Biochemist: The target is a Bacteroides protein of the nucleotidyl transferase AbiEii/AbiGii toxin family, possibly just one domain: MKFEYSKAEIERVAREQNYTVNNVEKILRLSFILNDLNVMPEFKGKLLLKGGTAINLIAFDKLPRLSVDLDLDFAENLSKERMQEEREKINRPLDKYCQENGYLKSGRCSFSLDSFSLFYTTATGSRDKLKLDINYHNRCHILEGEVSEIPFPFSMRDGVLTVAHVAVTELFAGKIKAFYERYKPGTFMTYTVLQNPAYYHLKKSEIF

The starting design is a 69-residue minibinder: SREEKLKKKFEAGIKVLVQQQEQEREEEEDDDDDDDDEDEYGGRLTYDVLSAFVAKNLKFIIDEIMNDN

Computed backbone of the complex, before any changes:
Amino acid sequence: MKFEYSKAEIERVAREQNYTVNNVEKILRLSFILNDLNVMPEFKGKLLLKGGTAINLIAFDKLPRLSVDLDLDFAENLSKERMQEEREKINRPLDKYCQENGYLKSGRCSFSLDSFSLFYTTATGSRDKLKLDINYHNRCHILEGEVSEIPFPFSMRDGVLTVAHVAVTELFAGKIKAFYERYKPGTFMTYTVLQNPAYYHLKKSEIF
Amino acid sequence: SREEKLKKKFEAGIKVLVQQQEQEREEEEDDDDDDDDEDEYGGRLTYDVLSAFVAKNLKFIIDEIMNDN
């Protein structure tokens, strides 16, 4: 899907819905990429949205506000050799997709993680980026991936977009694991924040 | 209520997390790694531990997820 919104449209939505101008554009761009990853034959069935963006979009029907990232899992459990072959079959058309849609893709490919930045010129003429990570750790998924419909972001038009994502139950599993590891009994953070209700209202950013 | 619906989703997620952990453990079973000490469930999470954690901290966890920080 091409991003064809004017500066004035984006600024109006940002004002009306209390978003930053850059985040309105970034959420739209993220949503179009997610839809394209589900409908384009080169990507269909291969990549699943996960993490905080997925939980908010799919489980809470909520657009992201603070972190607007494409955090993706490779959908299949394959041998190391077959996984690397499929990784090439994803990255080649991803390069073409980025070129055709005005993204400058830059980043690093480690053994099991591709970490990309997709740079673009915003409607206000500034430069911004979408972070796109593709994780190839196959053994963490025991449920089939799901496809969900989301309303068109900010209700800017009628209709829905499609999102391929990690099964909702596994999204919650990942979140529980992250919280437990951060706040498990015996850590300094757990003792201060969770064991003393008076600290519960402290700004979370001040603890990190 | 919304909180009760979320609690059910967390409980289903706990079951999946335990299963994921068991799948990872089975794949590492042939490792000759010299792990001499066993902490009580060190790195291994049971349903009861995770269920108690979620039940005790449910409001905090919901607030963290809903605020997307």

How does it sit?

Structural biologist: Every structure here is modeled, and every verdict on binding is a prediction from that model, not a measurement. Residues numbered above 69 are the target's; lower numbers are the binder's unless I say otherwise.

Two helices, joined by an acidic loop, cover a largely hydrophobic surface. In the first, L6, K9 and F10 meet F172, F10 and I14 touch I176, and V16, Q19 and Q20 gather around I142. Loop residue L45 rests on Y180. The second helix covers I176, F179, Y180 and Y183, ending against the target's F60.

Biochemist: What does L45F+L50F do?

Structural biologist: It is strongly disfavored by the calculation. Both phenylalanines, in the loop and second helix, touch Y180 as the leucines do, but V49 loses Y180 and I14 loses I176. Two added rings may crowd this patch.

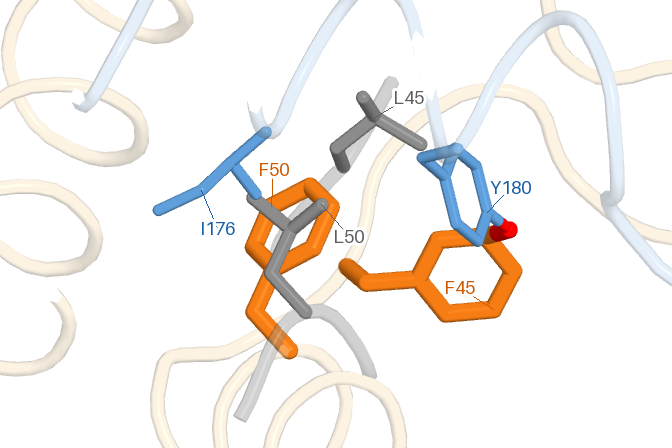
L45F+L50F beside target I176 and Y180, with old side chains gray, new ones orange and target residues blue. These views use one predicted model apiece and draw its polar contacts as dashes; some don't hold up in repeat predictions, and the text doesn't count them.

Biochemist: And K9A+Q19I?

Structural biologist: Predicted affinity is lower. These first-helix positions keep their respective partners, F172 and I142, while I14 leaves I176. Alanine may cover F172 less well than lysine's long hydrocarbon stem, though either edit could be responsible.

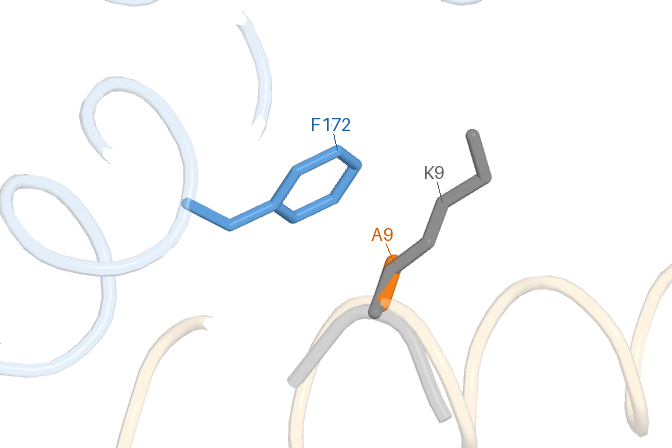
K9A beside target F172.

Biochemist: What about F53I+E64Q?

Structural biologist: That variant comes out far behind in the prediction. In the starting design's second helix, F53 lies against F179, Y180 and Y183, and E64 against F179. The variant cannot be placed reliably, so blaming the lost aromatic ring is only an inference.

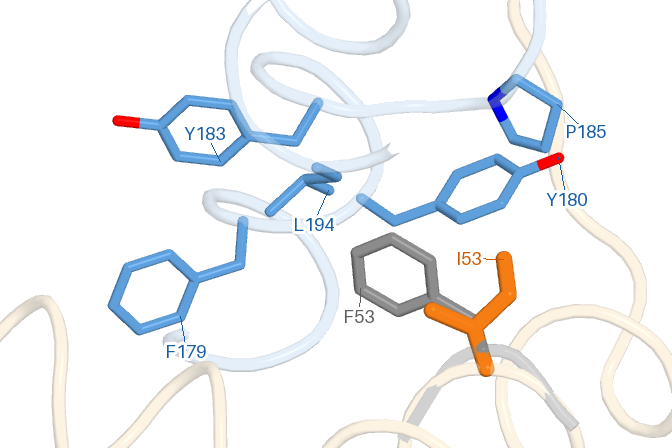
F53I laid onto the earlier pose, near target F179, Y180 and Y183.

Biochemist: How does Q23A+F53Y fare?

Structural biologist: It is predicted to improve binding and becomes the working design. Y53 keeps F179 and Y180, reaches P185 and hydrogen-bonds to the backbone of Y183. Position 23, in the first helix, only grazes I142 either way. Elsewhere, E64 gains a salt bridge to R182 and I65 a backbone hydrogen bond to the target's N56, while I14, V16 and V49 each lose some packing. Tyrosine plausibly helps by adding a hydroxyl while preserving the ring, but its effect is not isolated.

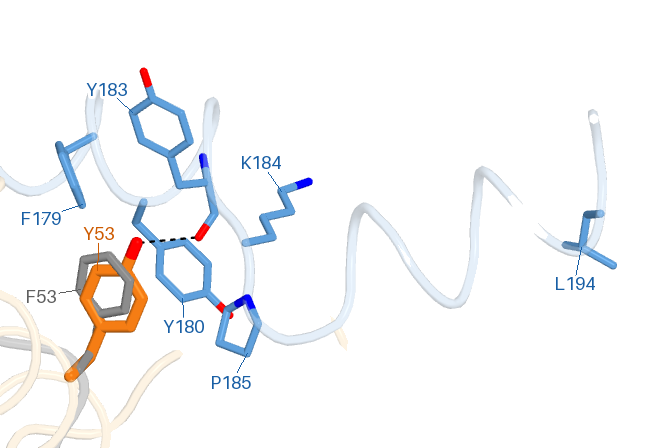
F53Y among target F179, Y180, Y183 and P185.

Biochemist: What happens with V16R+N57L?

Structural biologist: Predicted affinity is much lower than the working design's, and no dependable pose emerges. Beforehand, V16 nestles against I142, E170 and A173, and second-helix N57 touches F179. A long, charged arginine may not fit valine's space.

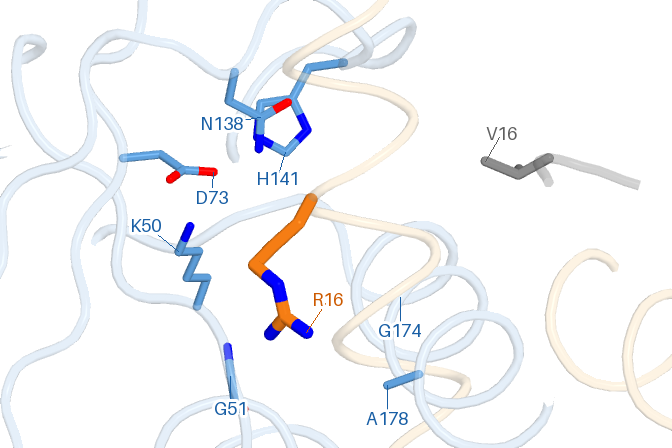
V16R laid onto the earlier pose, near target N138, H141 and G174.

Biochemist: And L45M+V54I?

Structural biologist: It is inferior by the score. M45 keeps Y180 and adds K177, while second-helix position 54 stays on I176. Packing grows elsewhere too, but the links to the target's R182 and N56 disappear. Perhaps the altered shapes shift the helix away from those polar partners.

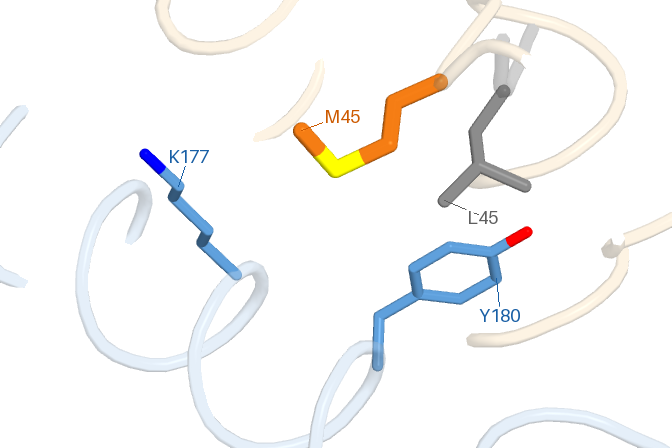
L45M beside target K177 and Y180.

Biochemist: What of E64W+I65Y?

Structural biologist: The pair is predicted to impair binding severely. Near the second helix's end, W64 trades F179 and the R182 salt bridge for Y200 and I207. Y65 keeps K175 but loses the target's F60 and N56, and V54 leaves I176. The large rings seem to disturb how this helix sits.

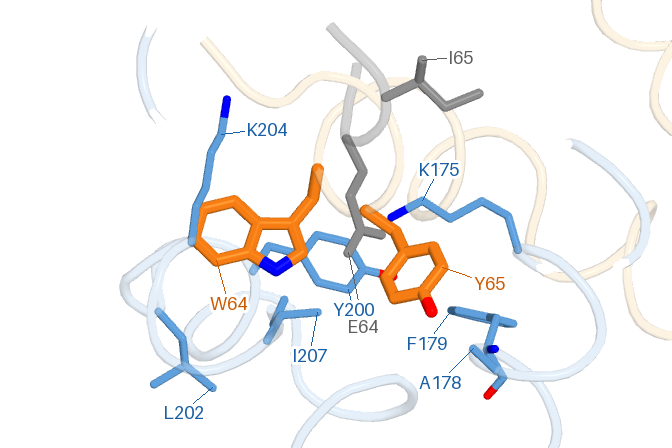
E64W+I65Y near target K175, F179, Y200 and I207.

Biochemist: How about L17F+I65D?

Structural biologist: The calculation disfavors it. First-helix position 17 retains K177 but loses I176. D65 forms a salt bridge with K175, as does E64, and its backbone bond moves from the target's N56 to the target's K62. It also puts a charge against the target's hydrophobic F60, which may cost more than the bridges repay.

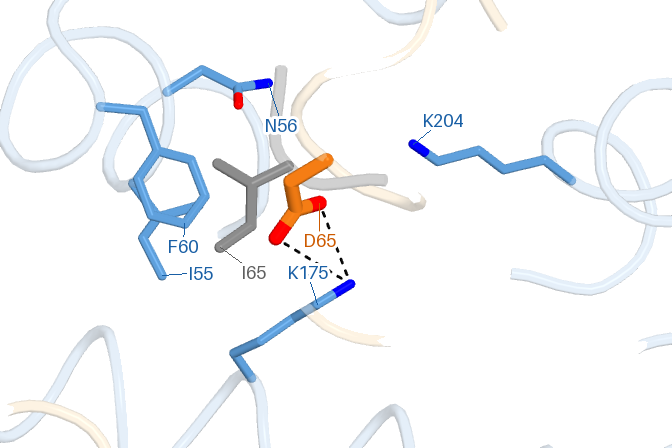
I65D near target N56, F60 and K175.

Biochemist: And R2D+F10L?

Structural biologist: This variant comes out ahead in the prediction, so both first-helix edits join the working design. Position 2 has no stable contact before or after. L10 keeps I176 but releases F172, which I65 now touches while giving up its bond to the target's N56. The smaller leucine may let the helices settle differently, though the charge reversal could also contribute.

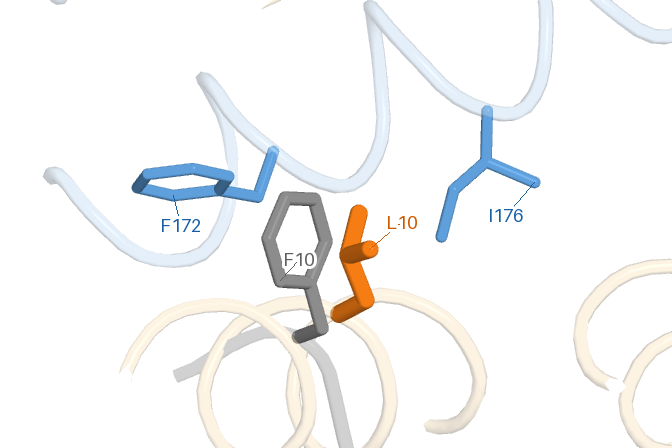
F10L beside target F172 and I176.

Biochemist: What does D39E+Y41E do?

Structural biologist: Predicted affinity is about the same, so the working design stands. Loop position 39 stays free of the target, and position 41 loses its packing on P185, which appears dispensable.

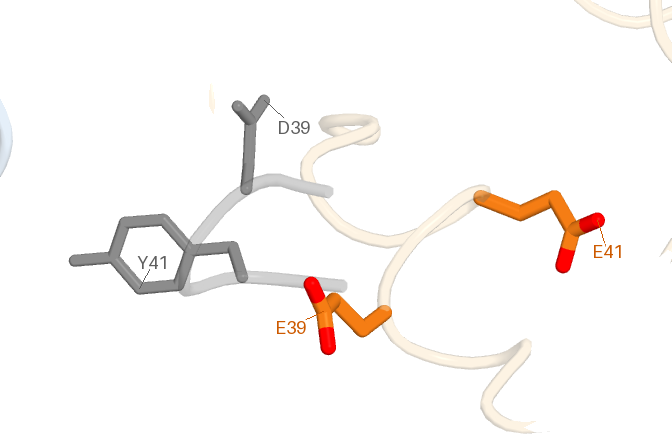
D39E+Y41E, with the old binder laid onto the new pose and no target residue close enough to draw.

Biochemist: And K9L+D37E?

Structural biologist: It ties by the score and is not kept. L9 holds F172 and adds V168, while loop position 37 remains unengaged. The first helix gains other contacts, but N57, the binder's F60 and I65 lose some in the second, so the changes may cancel.

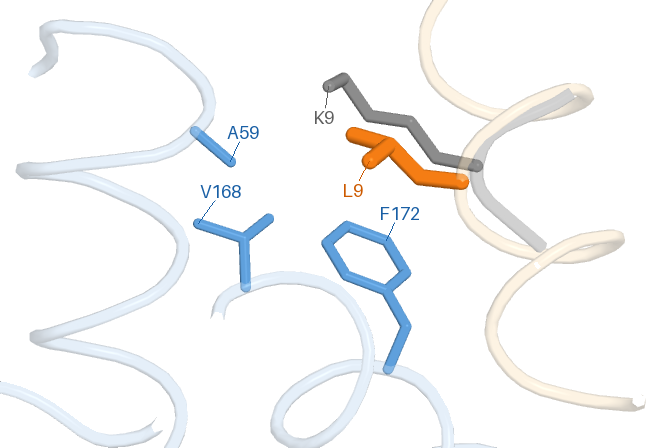
K9L near target A59, V168 and F172.

Biochemist: What about E24M+E38A?

Structural biologist: The prediction hardly moves, and neither edit is retained. In the first helix, E24 only brushes R139, whereas M24 rests on C140. Loop position 38 has no lasting partner either way. Possibly offsetting the gain, N57 leaves F179 and the binder's F60 loses a backbone hydrogen bond to Y200.

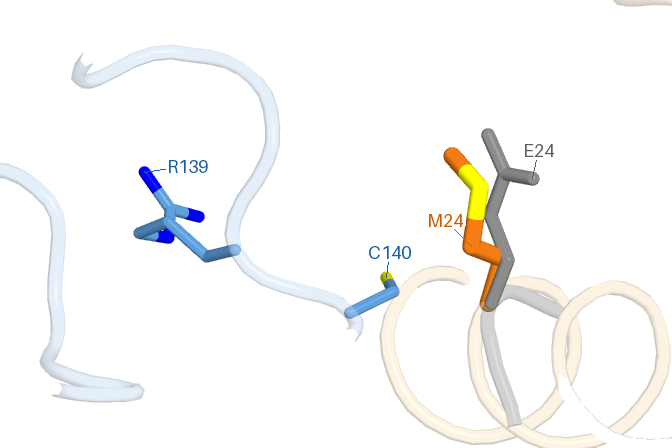
E24M beside target R139 and C140.

Biochemist: How does D31E+Y41E fare?

Structural biologist: It comes out level, leaving the working design unchanged. Neither acid at loop position 31 engages the target, and losing Y41's contact with P185 again has little apparent cost.

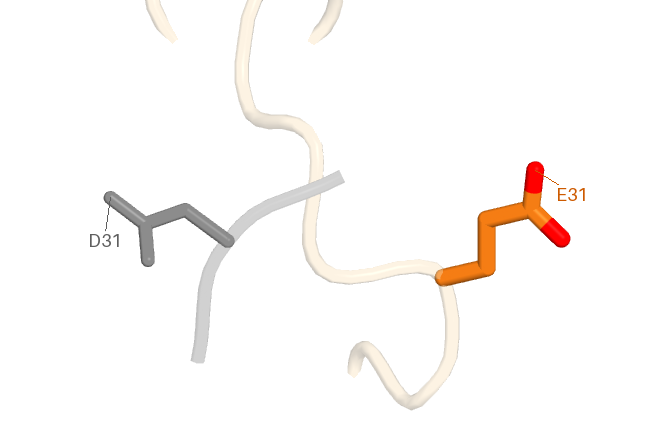
D31E, with the old binder laid onto the new pose and no target residue close enough to draw.

Biochemist: And D31W+E40S?

Structural biologist: The calculation has no real preference, so these loop edits are dropped. Unlike aspartate, W31 reaches K80, F111 and H137, and E24 gains a salt bridge to K177. Position 40 stays uninvolved. The contacts do not explain why these additions bring no benefit.

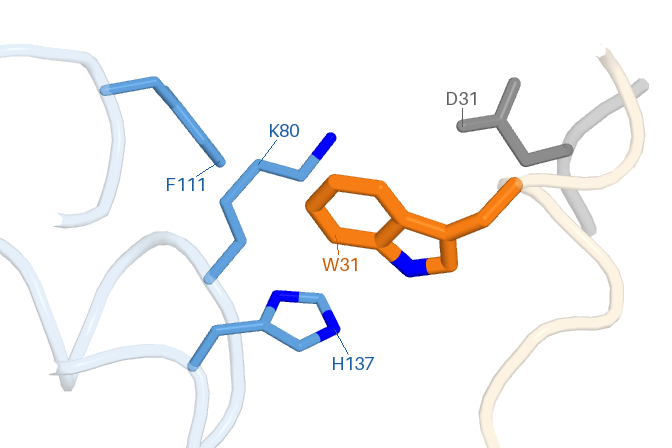
D31W near target K80, F111 and H137, with the old binder laid onto the new pose.

Biochemist: What happens with L17A+E64G?

Structural biologist: It is predicted to impair binding. A17 keeps K177 but exchanges I176 for A173. G64 loses the R182 salt bridge and scarcely reaches F179, and glycine also tends to destabilize helices. New hydrogen bonds from Q20 and Y53 apparently do not compensate.

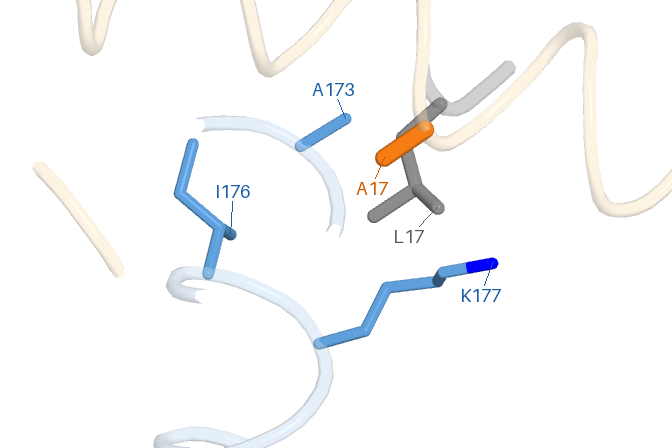
L17A near target A173, I176 and K177.

Biochemist: How about D37E+D63Y?

Structural biologist: Predicted affinity is essentially unchanged, and the working design stays. Position 37 still has no partner. On the second helix, D63 skims H201 and K204, whereas Y63 lies on I207. The binder's F60 gains Y183 and V193 but loses its bond to Y200, perhaps an even trade.

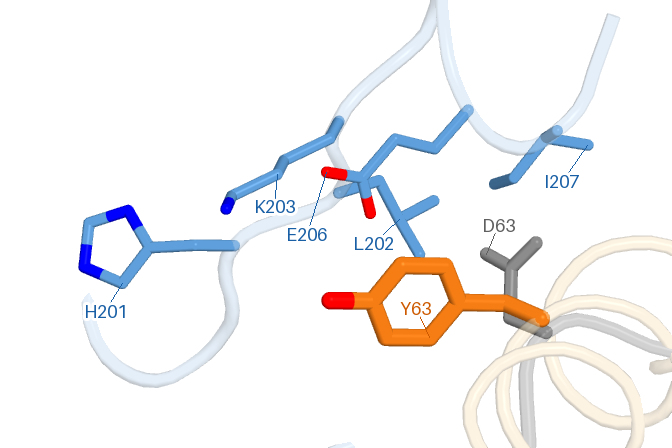
D63Y near target H201 and I207.

Biochemist: And Q20R+E64R?

Structural biologist: It comes out behind in the prediction. R20 keeps I142 and turns a hydrogen bond with E170 into a salt bridge. R64 still touches F179, but puts a positive charge beside R182, glutamate's former partner. That repulsion plausibly outweighs any gain.

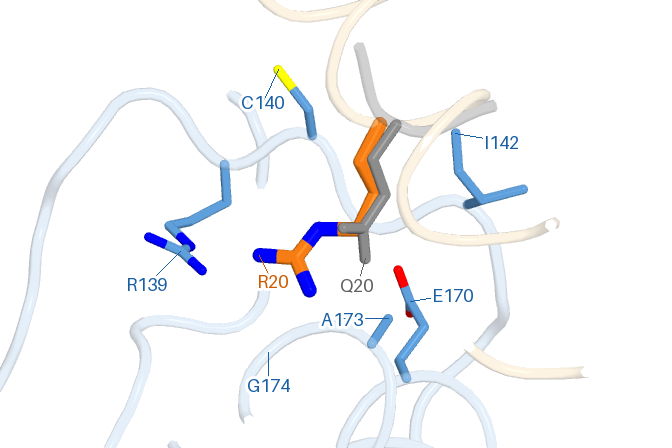
Q20R near target I142 and E170.

Biochemist: What does D37V+L45Q do?

Structural biologist: By the score, it is inferior. Position 37 remains off the interface. Q45 stays against Y180 and adds a hydrogen bond to it, while the binder's F60 loses its bond to Y200. Together with the phenylalanine and methionine variants, this suggests that leucine's particular hydrophobic shape suits position 45.

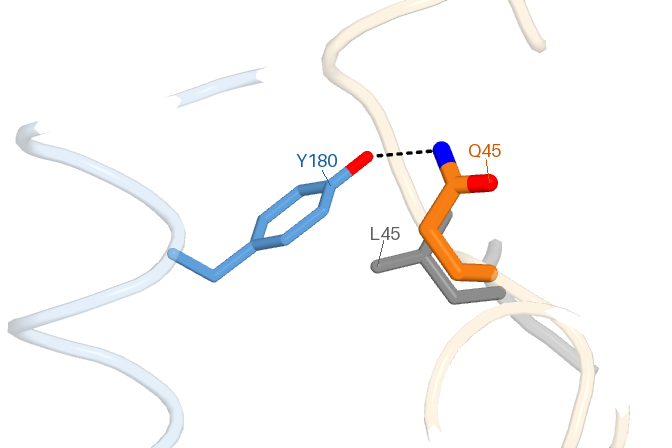
L45Q beside target Y180.

Biochemist: Which design is best overall?

Structural biologist: The one carrying R2D+F10L+Q23A+F53Y, which has a confidently modeled interface and higher predicted affinity than the start: SDEEKLKKKLEAGIKVLVQQQEAEREEEEDDDDDDDDEDEYGGRLTYDVLSAYVAKNLKFIIDEIMNDN

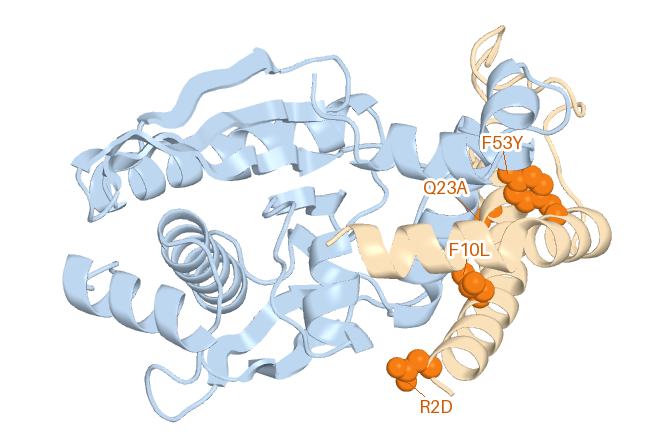
The final complex, with the target pale blue, the binder pale orange and side chains that differ from the start as orange spheres.

Biochemist: So what does this target want from a binder?

Structural biologist: The predictions favor close hydrophobic packing with a few well-placed polar bonds, though the paired edits make each position's preference an inference. On the first helix, that means leucines at 10 and 17 against I176, a compact V16 by I142, a lysine or leucine at 9 over F172, and Q20 bonding to E170. In the loop, they favor leucine at 45 on Y180.

On the second helix, they favor tyrosine at 53, with its ring on F179 and Y180 and a hydrogen bond to Y183's backbone. V54 covers I176, while the binder's F60 and I61 cover F179. Glutamate at 64 pairs with R182, and isoleucine at 65 meets the target's F60, F172 and K175.

The predictions argue against added bulk around Y180, charge at 16 or 65, and removing the ring at 53. Every variant replacing E64 is also disfavored. Extra contacts from positions 24, 31 and 63 bring no predicted gain, so preserving the central fit appears to matter more than enlarging the interface.